The starting design is a 68-residue, three-helix minibinder against the bacterial antirestriction protein YubI.

Target sequence: MYHARQTMLNVEESDRLSFLPDLFGNDFLAGEMQVYALAEKHITDYCGGFWHFIRIPEGGGYMMPDGDRFHLTNPDNWFDRSVSADAAGVIITALAINRRIWLHHERGDAALIRHLMLRESQLWNFIDSHDECAAIYAALD

Starting binder sequence: MESFSFLDLLEEAAEEIGGSPKTWKKSFRHYYEFLNPDGTIKDDIDPRTAEYIRRAFRQLIEFFERRQ

Modelled complex:
């Protein structure tokens, strides 16, 4: 059983090709787009770049921007802090999953909603053990 | 009859979700490397990658049919 490893995101292309469908279901293109759009919105001076795919041992995962630290803002809850790339990825991925759940709730796609809710739950369980959990909770509040 | 390439539709969908095509082009470089300028899949692309792109294209068409 693999634990999540950041170096695994430089694996063969076929390994990356399974991650987004596993995370977002048959919504994986819109899911990926949502992550990048939220990164541009919330990461100060965001200029794009490579994103790593991190699997969570208990299931699910998140996308993580390449880099060391990122300055995130969320005016809705007054969040304005610098966090690690890992924490930034968790925050942005959680926001993306939640936004996709709300969109599909309006459409009544019960199976996809159920899948995304599972991924959200798995990610939140992972957050509980994260070294930066306080900052992550503050960003998502 | 007006046709739009996969890349044109991808960029339009990204803008509707709130993204900027300028900044996420590097992140989506995968699609730009595997598609011809007319939006068709390049020759000799690995079959698994081609299937992934076709699935993404179907999702993109559905996106516009439903107006996400």
């Amino acid at each position: 059983m693999y634990h999540a490893r950041q170096t695994m995101l430089n694996v063969e292309e076929s390994d990356r090709l399974s991650f987004l469908p596993d995370l977002f279901g048959n919504d994986f293109l819109a899911g990926e787009m949502q992550v990048y759009a939220l990164a541009e919105k919330h990461i100060t001076d965001y200029c794009g770049g490579f994103w790593h795919f991190i699997r969570i041992p208990e299931g699910g995962g998140y996308m993580m921007p390449d880099g060391d630290r990122f300055h995130l803002t969320n005016p809705d809850n007054w969040f304005d802090r610098s966090v690690s790339a890992d924490a930034a990825g968790v925050i942005i991925t959680a926001l993306a999953i939640n936004r996709r759940i709300w969109l599909h709730h309006e459409r009544g796609d019960a199976a996809l909603i159920r899948h995304l809710m599972l991924r959200e739950s798995q990610l939140w369980n992972f957050i509980d053990s994260h070294d930066e959990c306080a900052a992550i909770y503050a960003a998502l509040d | 009859m007006e046709s739009f390439s996969f890349l044109d539709l991808l960029e339009e969908a990204a803008e509707e979700i709130g993204g900027s095509p300028k900044t996420w082009k590097k992140s989506f470089r995968h699609y730009y490397e595997f598609l011809n300028p007319d939006g068709t899949i390049k020759d000799d692309i690995d079959p698994r990658t081609a299937e992934y792109i076709r699935r993404a294209f179907r999702q993109l068409i559905e996106f516009f049919e439903r107006r996400q």

The binder's first helix lies against the target's Leu29, Met33 and Ala37, and the following loop reaches target Glu40. Its second helix crosses target Tyr36 and meets the target loop around Cys47 and Gly49. Its third helix covers target Phe28 and Leu29, with binder Gln59 hydrogen bonding to the backbone there.

All structures are computed, and every effect on binding is a prediction from how the modelled interface was rated, not a measurement. Each round alters the parent, the best design up to that point.

## Round 1: positions 17 and 23

The binder takes phenylalanine in place of Ile17 and valine in place of Thr23, and the predicted effect is positive. Ile17 lay against the target's Met33 and Ala37; the larger ring spans Ala30, Met33 and Gln34. Valine gives up threonine's hydrogen bond to target Glu40, but still touches Glu40 and Cys47 and adds Tyr46. Binder Ser20 now bonds to Glu40 through its side chain. Broader nonpolar contact plausibly helps, though neither substitution can be credited alone. Both pass into the new parent.

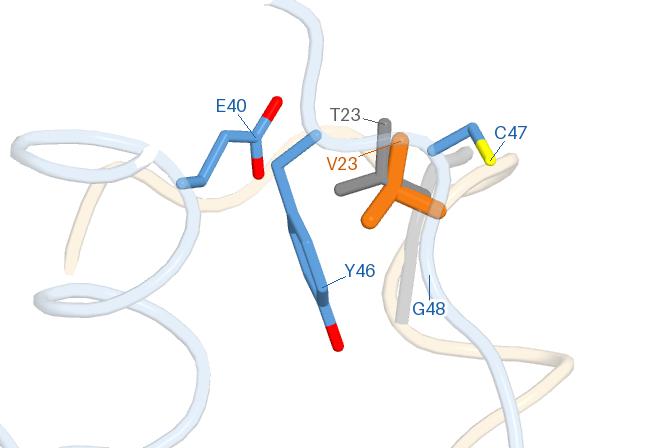
Valine (orange) in place of binder Thr23 (gray), with target Glu40, Tyr46, Cys47 and Gly48 in blue. These views use one predicted model apiece and draw its polar contacts as dashes; the text counts only contacts that most of the models share.

## Round 2: position 55

Lysine in place of binder Arg55 has a neutral predicted effect. Both long, positively charged side chains rest on target Phe28, so they seem interchangeable, even though binder Gln59 loses a hydrogen bond to target Asn26. The parent keeps arginine.

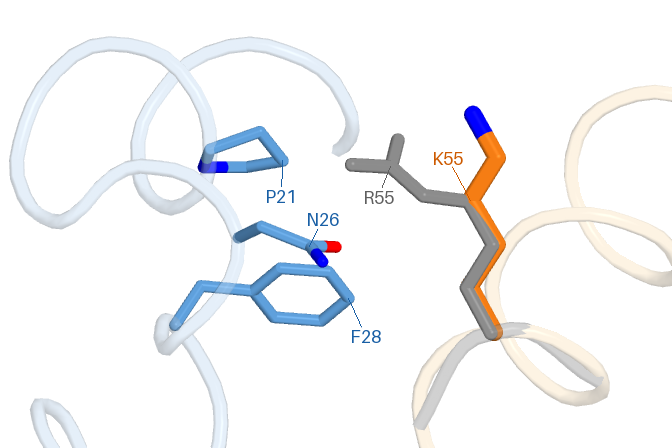
Lysine in place of binder Arg55, beside target Pro21, Asn26 and Phe28.

## Round 3: position 10

With isoleucine in place of Leu10 in the first helix, the predicted effect is negative. Leucine only grazes target Leu29 and Met33, while isoleucine presses on Leu29. However, binder Tyr31 loses Leu29 and bonds to target Glu32, and binder Ser27 loses its bond to the target's Gly49 backbone. Branching close to the main chain may unsettle the neighbouring helix. Leucine stays.

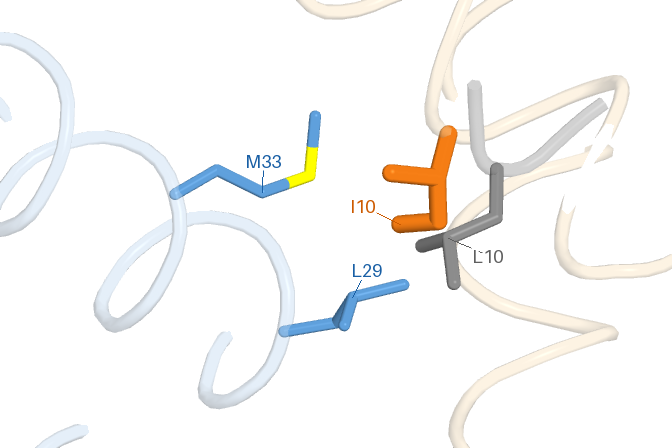
Isoleucine in place of binder Leu10, near target Leu29 and Met33.

## Round 4: position 60

Glutamine in place of binder Leu60 gives a strongly negative predicted effect. Either residue touches target Leu29, but glutamine brings a polar amide to a hydrocarbon surface. Next door, binder Gln59 loses its bonds to the backbone of target Phe28 and Leu29. I infer that leucine both suits this patch and helps seat its neighbour, and the parent retains it.

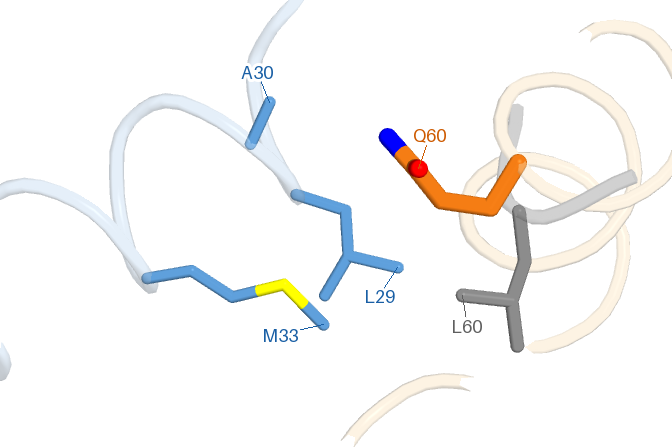
Glutamine in place of binder Leu60, with target Leu29, Ala30 and Met33.

## Round 5: position 56

For tryptophan in place of binder Ala56, the predicted effect is sharply negative. Alanine's methyl group sits against target Phe28. With tryptophan, the complex has no reliable modelled arrangement, so there are no new contacts to read. Most likely the indole is too large for the space, and it is dropped.

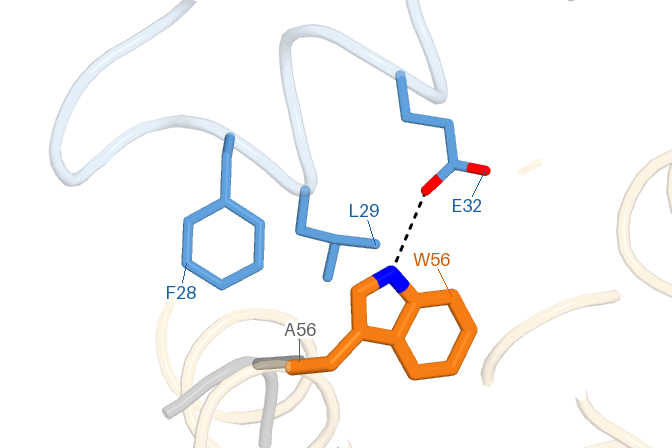
Tryptophan in place of binder Ala56, with target Phe28, Leu29 and Glu32.

## Round 6: position 59

Putting lysine in place of binder Gln59 has a negative predicted effect. Glutamine hydrogen bonds to the backbone of target Asn26, Phe28 and Leu29, and to the Asn26 side chain. Lysine merely leans on Asn26 and Leu29. An amide can both donate and accept hydrogen bonds, whereas lysine only donates, which probably explains the lost network. The parent is unchanged.

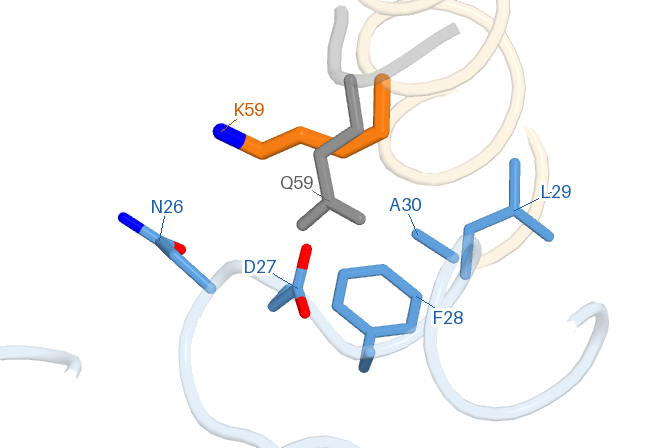
Lysine in place of binder Gln59, along target residues Asn26 to Ala30.

## Round 7: position 59

Glutamate in place of Gln59 is also negative in predicted effect. It bonds to the backbone of target Phe28, Leu29 and Ala30, but no longer to Asn26, and contacts shift along the binder's second helix. Glutamate only accepts hydrogen bonds and places a charge near target Asp27. Together, the two variants suggest that this site prefers a neutral amide, so glutamine remains.

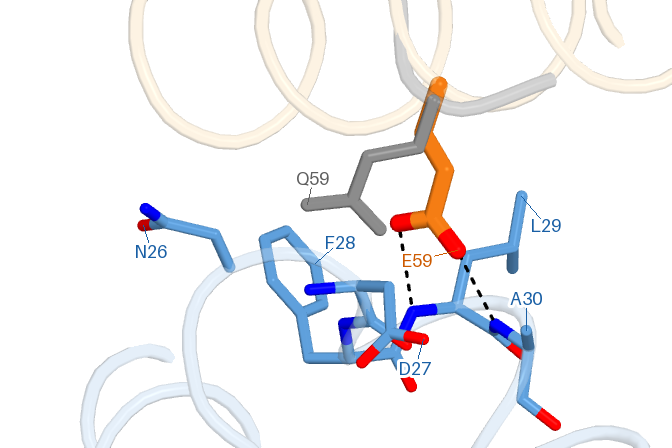
Glutamate in place of binder Gln59, along target residues Asn26 to Ala30.

## Round 8: positions 27 and 52

This round combines threonine in place of binder Ser27 with arginine in place of binder Tyr52, and the predicted effect is strongly negative. In the parent, serine contacts target Tyr36 and bonds to the Gly49 backbone, while tyrosine covers target Leu17, Pro21 and Phe28. The variant cannot be placed on the target with confidence. Threonine's branch could crowd its site, or arginine could be a poor match for the nonpolar patch; the pair cannot be separated, and neither is kept.

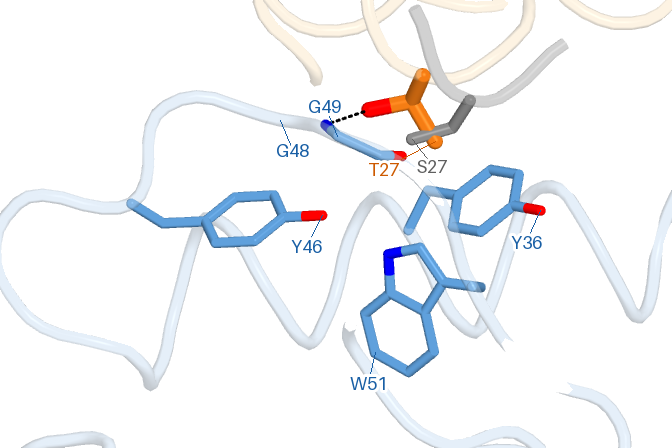
Threonine in place of binder Ser27, with target Tyr36, Tyr46, Gly48, Gly49 and Trp51.

## Round 9: position 26

The predicted effect of arginine in place of binder Lys26 is neutral. Each bonds to the backbone of target Cys47 and lies along Gly48, so either long hydrogen bond donor appears to serve. New bonds from binder Ser27 to target Tyr46 and binder Tyr31 to target Glu32 bring no evident gain. Lysine stays.

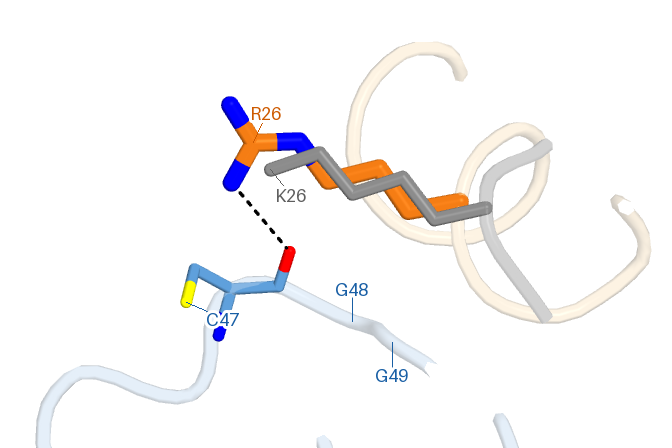
Arginine in place of binder Lys26, beside target Cys47, Gly48 and Gly49.

## Round 10: positions 29 and 60

Glutamine in place of binder Arg29, together with tyrosine in place of binder Leu60, has a negative predicted effect. Neither residue at 29 holds a lasting contact with the target. Tyrosine keeps target Leu29 and adds Met33, but binder Gln59 loses its hold on target Phe28, and binder Lys26 its bond to target Cys47. The bulkier ring may displace its neighbours, although it is not tested alone. Both substitutions are set aside.

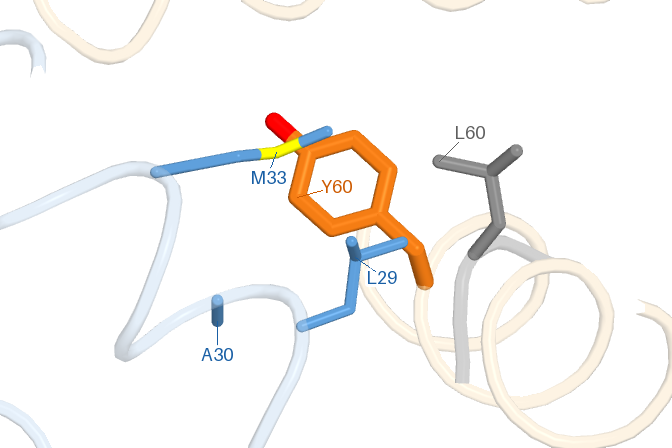
Tyrosine in place of binder Leu60, with target Leu29, Ala30 and Met33.

## Round 11: position 56

With glutamate in place of binder Ala56, the predicted effect comes out negative. The longer side chain touches target Leu29 as well as Phe28, but brings its negative charge close to target Glu32. Binder Tyr31 also loses target Leu29, and binder Gln59 a bond to target Asn26. Repulsion may contribute, while limited room would account for both this result and tryptophan's. Alanine is retained.

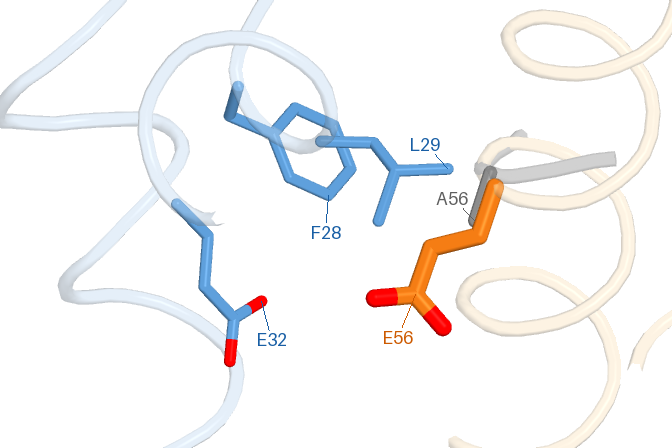
Glutamate in place of binder Ala56, with target Phe28, Leu29 and Glu32.

## Round 12: positions 17 and 26

Alanine in place of binder Phe17 and phenylalanine in place of binder Lys26 produce a large negative predicted effect. Alanine abandons target Ala30, Met33 and Gln34 and only brushes Ala37. The ring at 26 cannot make lysine's hydrogen bond and scarcely reaches target Cys47. Binder Ser27 and Gln59 each lose a bond too. Two contact sites weaken at once, so their shares are unknown, and the parent stands.

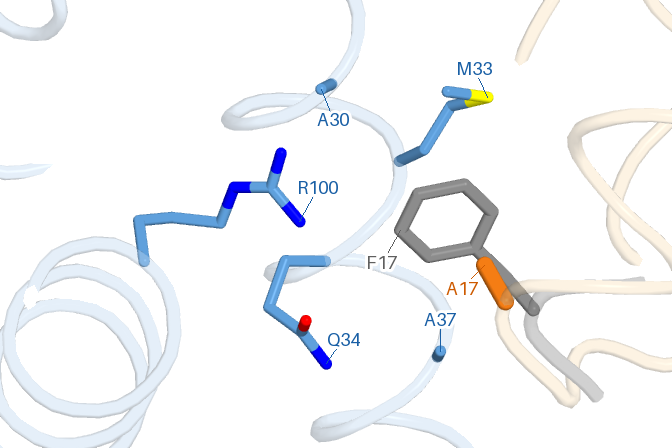
Alanine in place of binder Phe17, with target Ala30, Met33, Gln34, Ala37 and Arg100.

## Round 13: position 20

In the binder's loop, alanine in place of Ser20 has a negative predicted effect. Serine holds target Glu40 through both backbone and hydroxyl, and alanine keeps only the backbone bond. A new bond from binder Trp24 to Glu40 apparently does not make up for the missing hydroxyl. Serine stays.

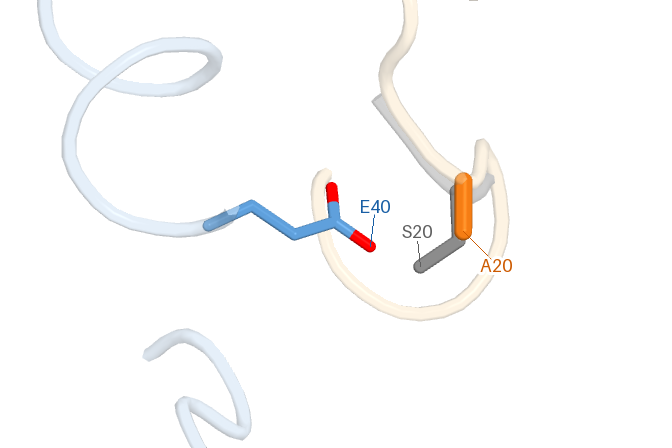
Alanine in place of binder Ser20, beside target Glu40.

## Round 14: position 29

Alanine in place of binder Arg29 is neutral in predicted effect. Neither side chain engages the target consistently, and the other contacts hold. This tolerance hints that tyrosine was the costlier substitution in round 10, without proving it. The parent keeps arginine.

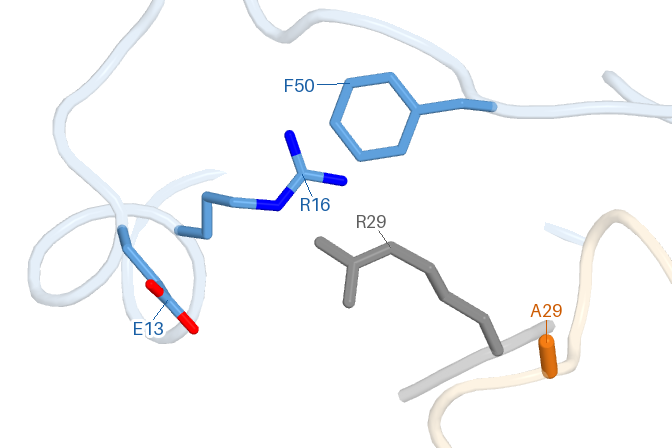
Alanine in place of binder Arg29, with target Glu13, Arg16 and Phe50.

## Round 15: position 19

Histidine in place of Gly19, in the binder's loop, gives a negative predicted effect. Glycine hardly meets target Glu40, whereas histidine touches Ala37 and bonds to both its backbone and Glu40. Meanwhile binder Phe17 loses target Ala30, and binder Ser27 trades its bond to target Gly49 for one to Tyr46. The added bonds may not repay these shifts, though the contacts give no clear explanation. Histidine is not kept.

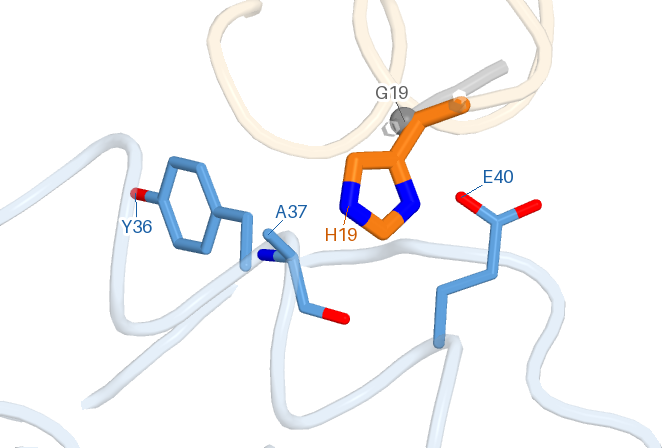
Histidine in place of binder Gly19, with target Tyr36, Ala37 and Glu40.

## Round 16: position 19

For isoleucine in place of Gly19, the predicted effect is positive. Where glycine offered almost nothing, isoleucine nestles against target Met33, Tyr36 and Ala37. Binder Ser27 loses its bond to target Gly49 here too, so that loss alone is unlikely to explain histidine's result. The site seems to reward nonpolar packing over extra hydrogen bonds. Isoleucine joins the parent.

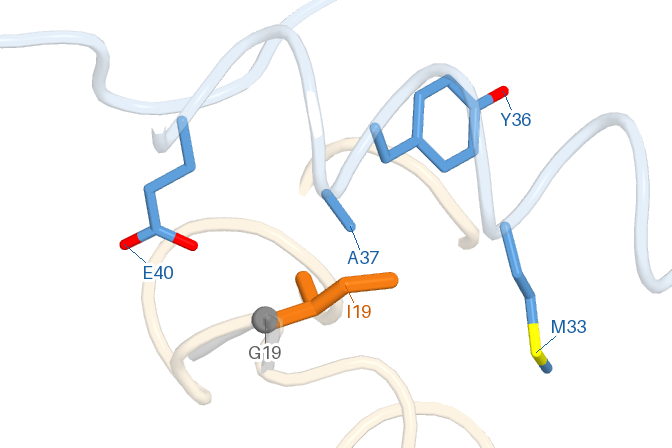
Isoleucine in place of binder Gly19, with target Met33, Tyr36, Ala37 and Glu40.

## Round 17: position 27

Glutamine in place of binder Ser27 has a positive predicted effect. Serine in the current parent only touches target Tyr36. Glutamine keeps that contact, adds Gly48 and restores the bond to the Gly49 backbone, presumably through its longer reach. Binder Ala14 also meets target Met33. The substitution is carried forward.

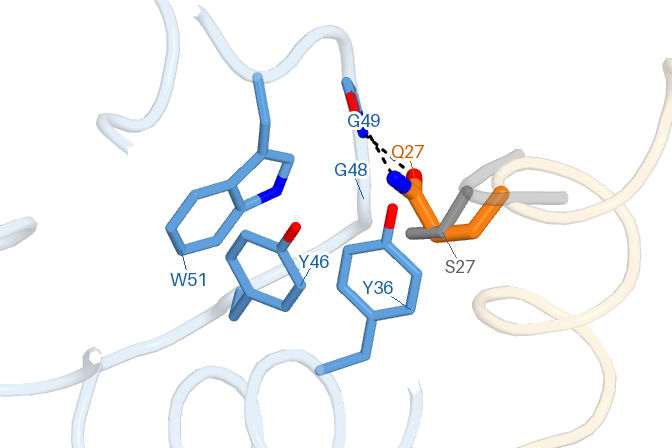
Glutamine in place of binder Ser27, with target Tyr36, Tyr46, Gly48, Gly49 and Trp51.

## The final design

The best design overall carries Phe17, Ile19, Val23 and Gln27. Its interface is modelled with confidence, and its predicted binding is far better than that of the start.

Final binder sequence: MESFSFLDLLEEAAEEFGISPKVWKKQFRHYYEFLNPDGTIKDDIDPRTAEYIRRAFRQLIEFFERRQ

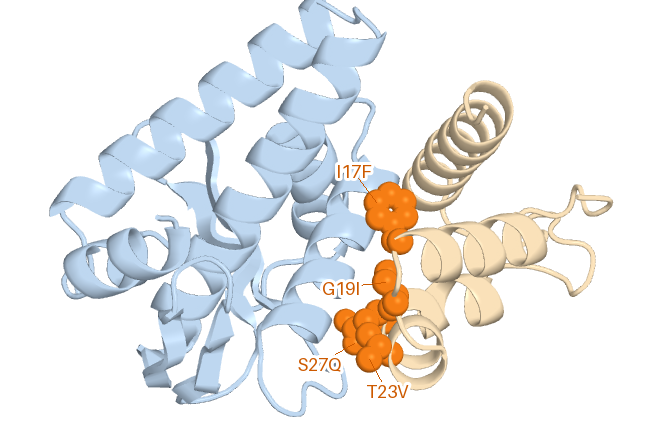
The final complex, with the target in pale blue, the binder in pale orange and the side chains that differ from the start as orange spheres.

## What the target wants

The predictions favor nonpolar cover along the target helix from Leu29 to Ala37, supplied by binder Leu10, Phe17, Ile19, Phe28 and Leu60. Binder Val23, introduced alongside Phe17, extends the packing to target Tyr46. Around target Phe28, the favored arrangement has binder Tyr52, lysine or arginine at 55, and a small alanine at 56.

Polar groups are favored at specific binder positions: serine at 20 for target Glu40, lysine or arginine at 26 for the Cys47 backbone, glutamine at 27 for the Gly49 backbone, and glutamine at 59 for the backbone from Asn26 to Leu29. Binder position 29 appears to matter little.

The predictions argue against bulk or negative charge at binder position 56, either charge at 59, a polar amide at 60, isoleucine at 10 and histidine at 19. They favor added contacts that suit the local surface and leave the main neighbouring interactions in place.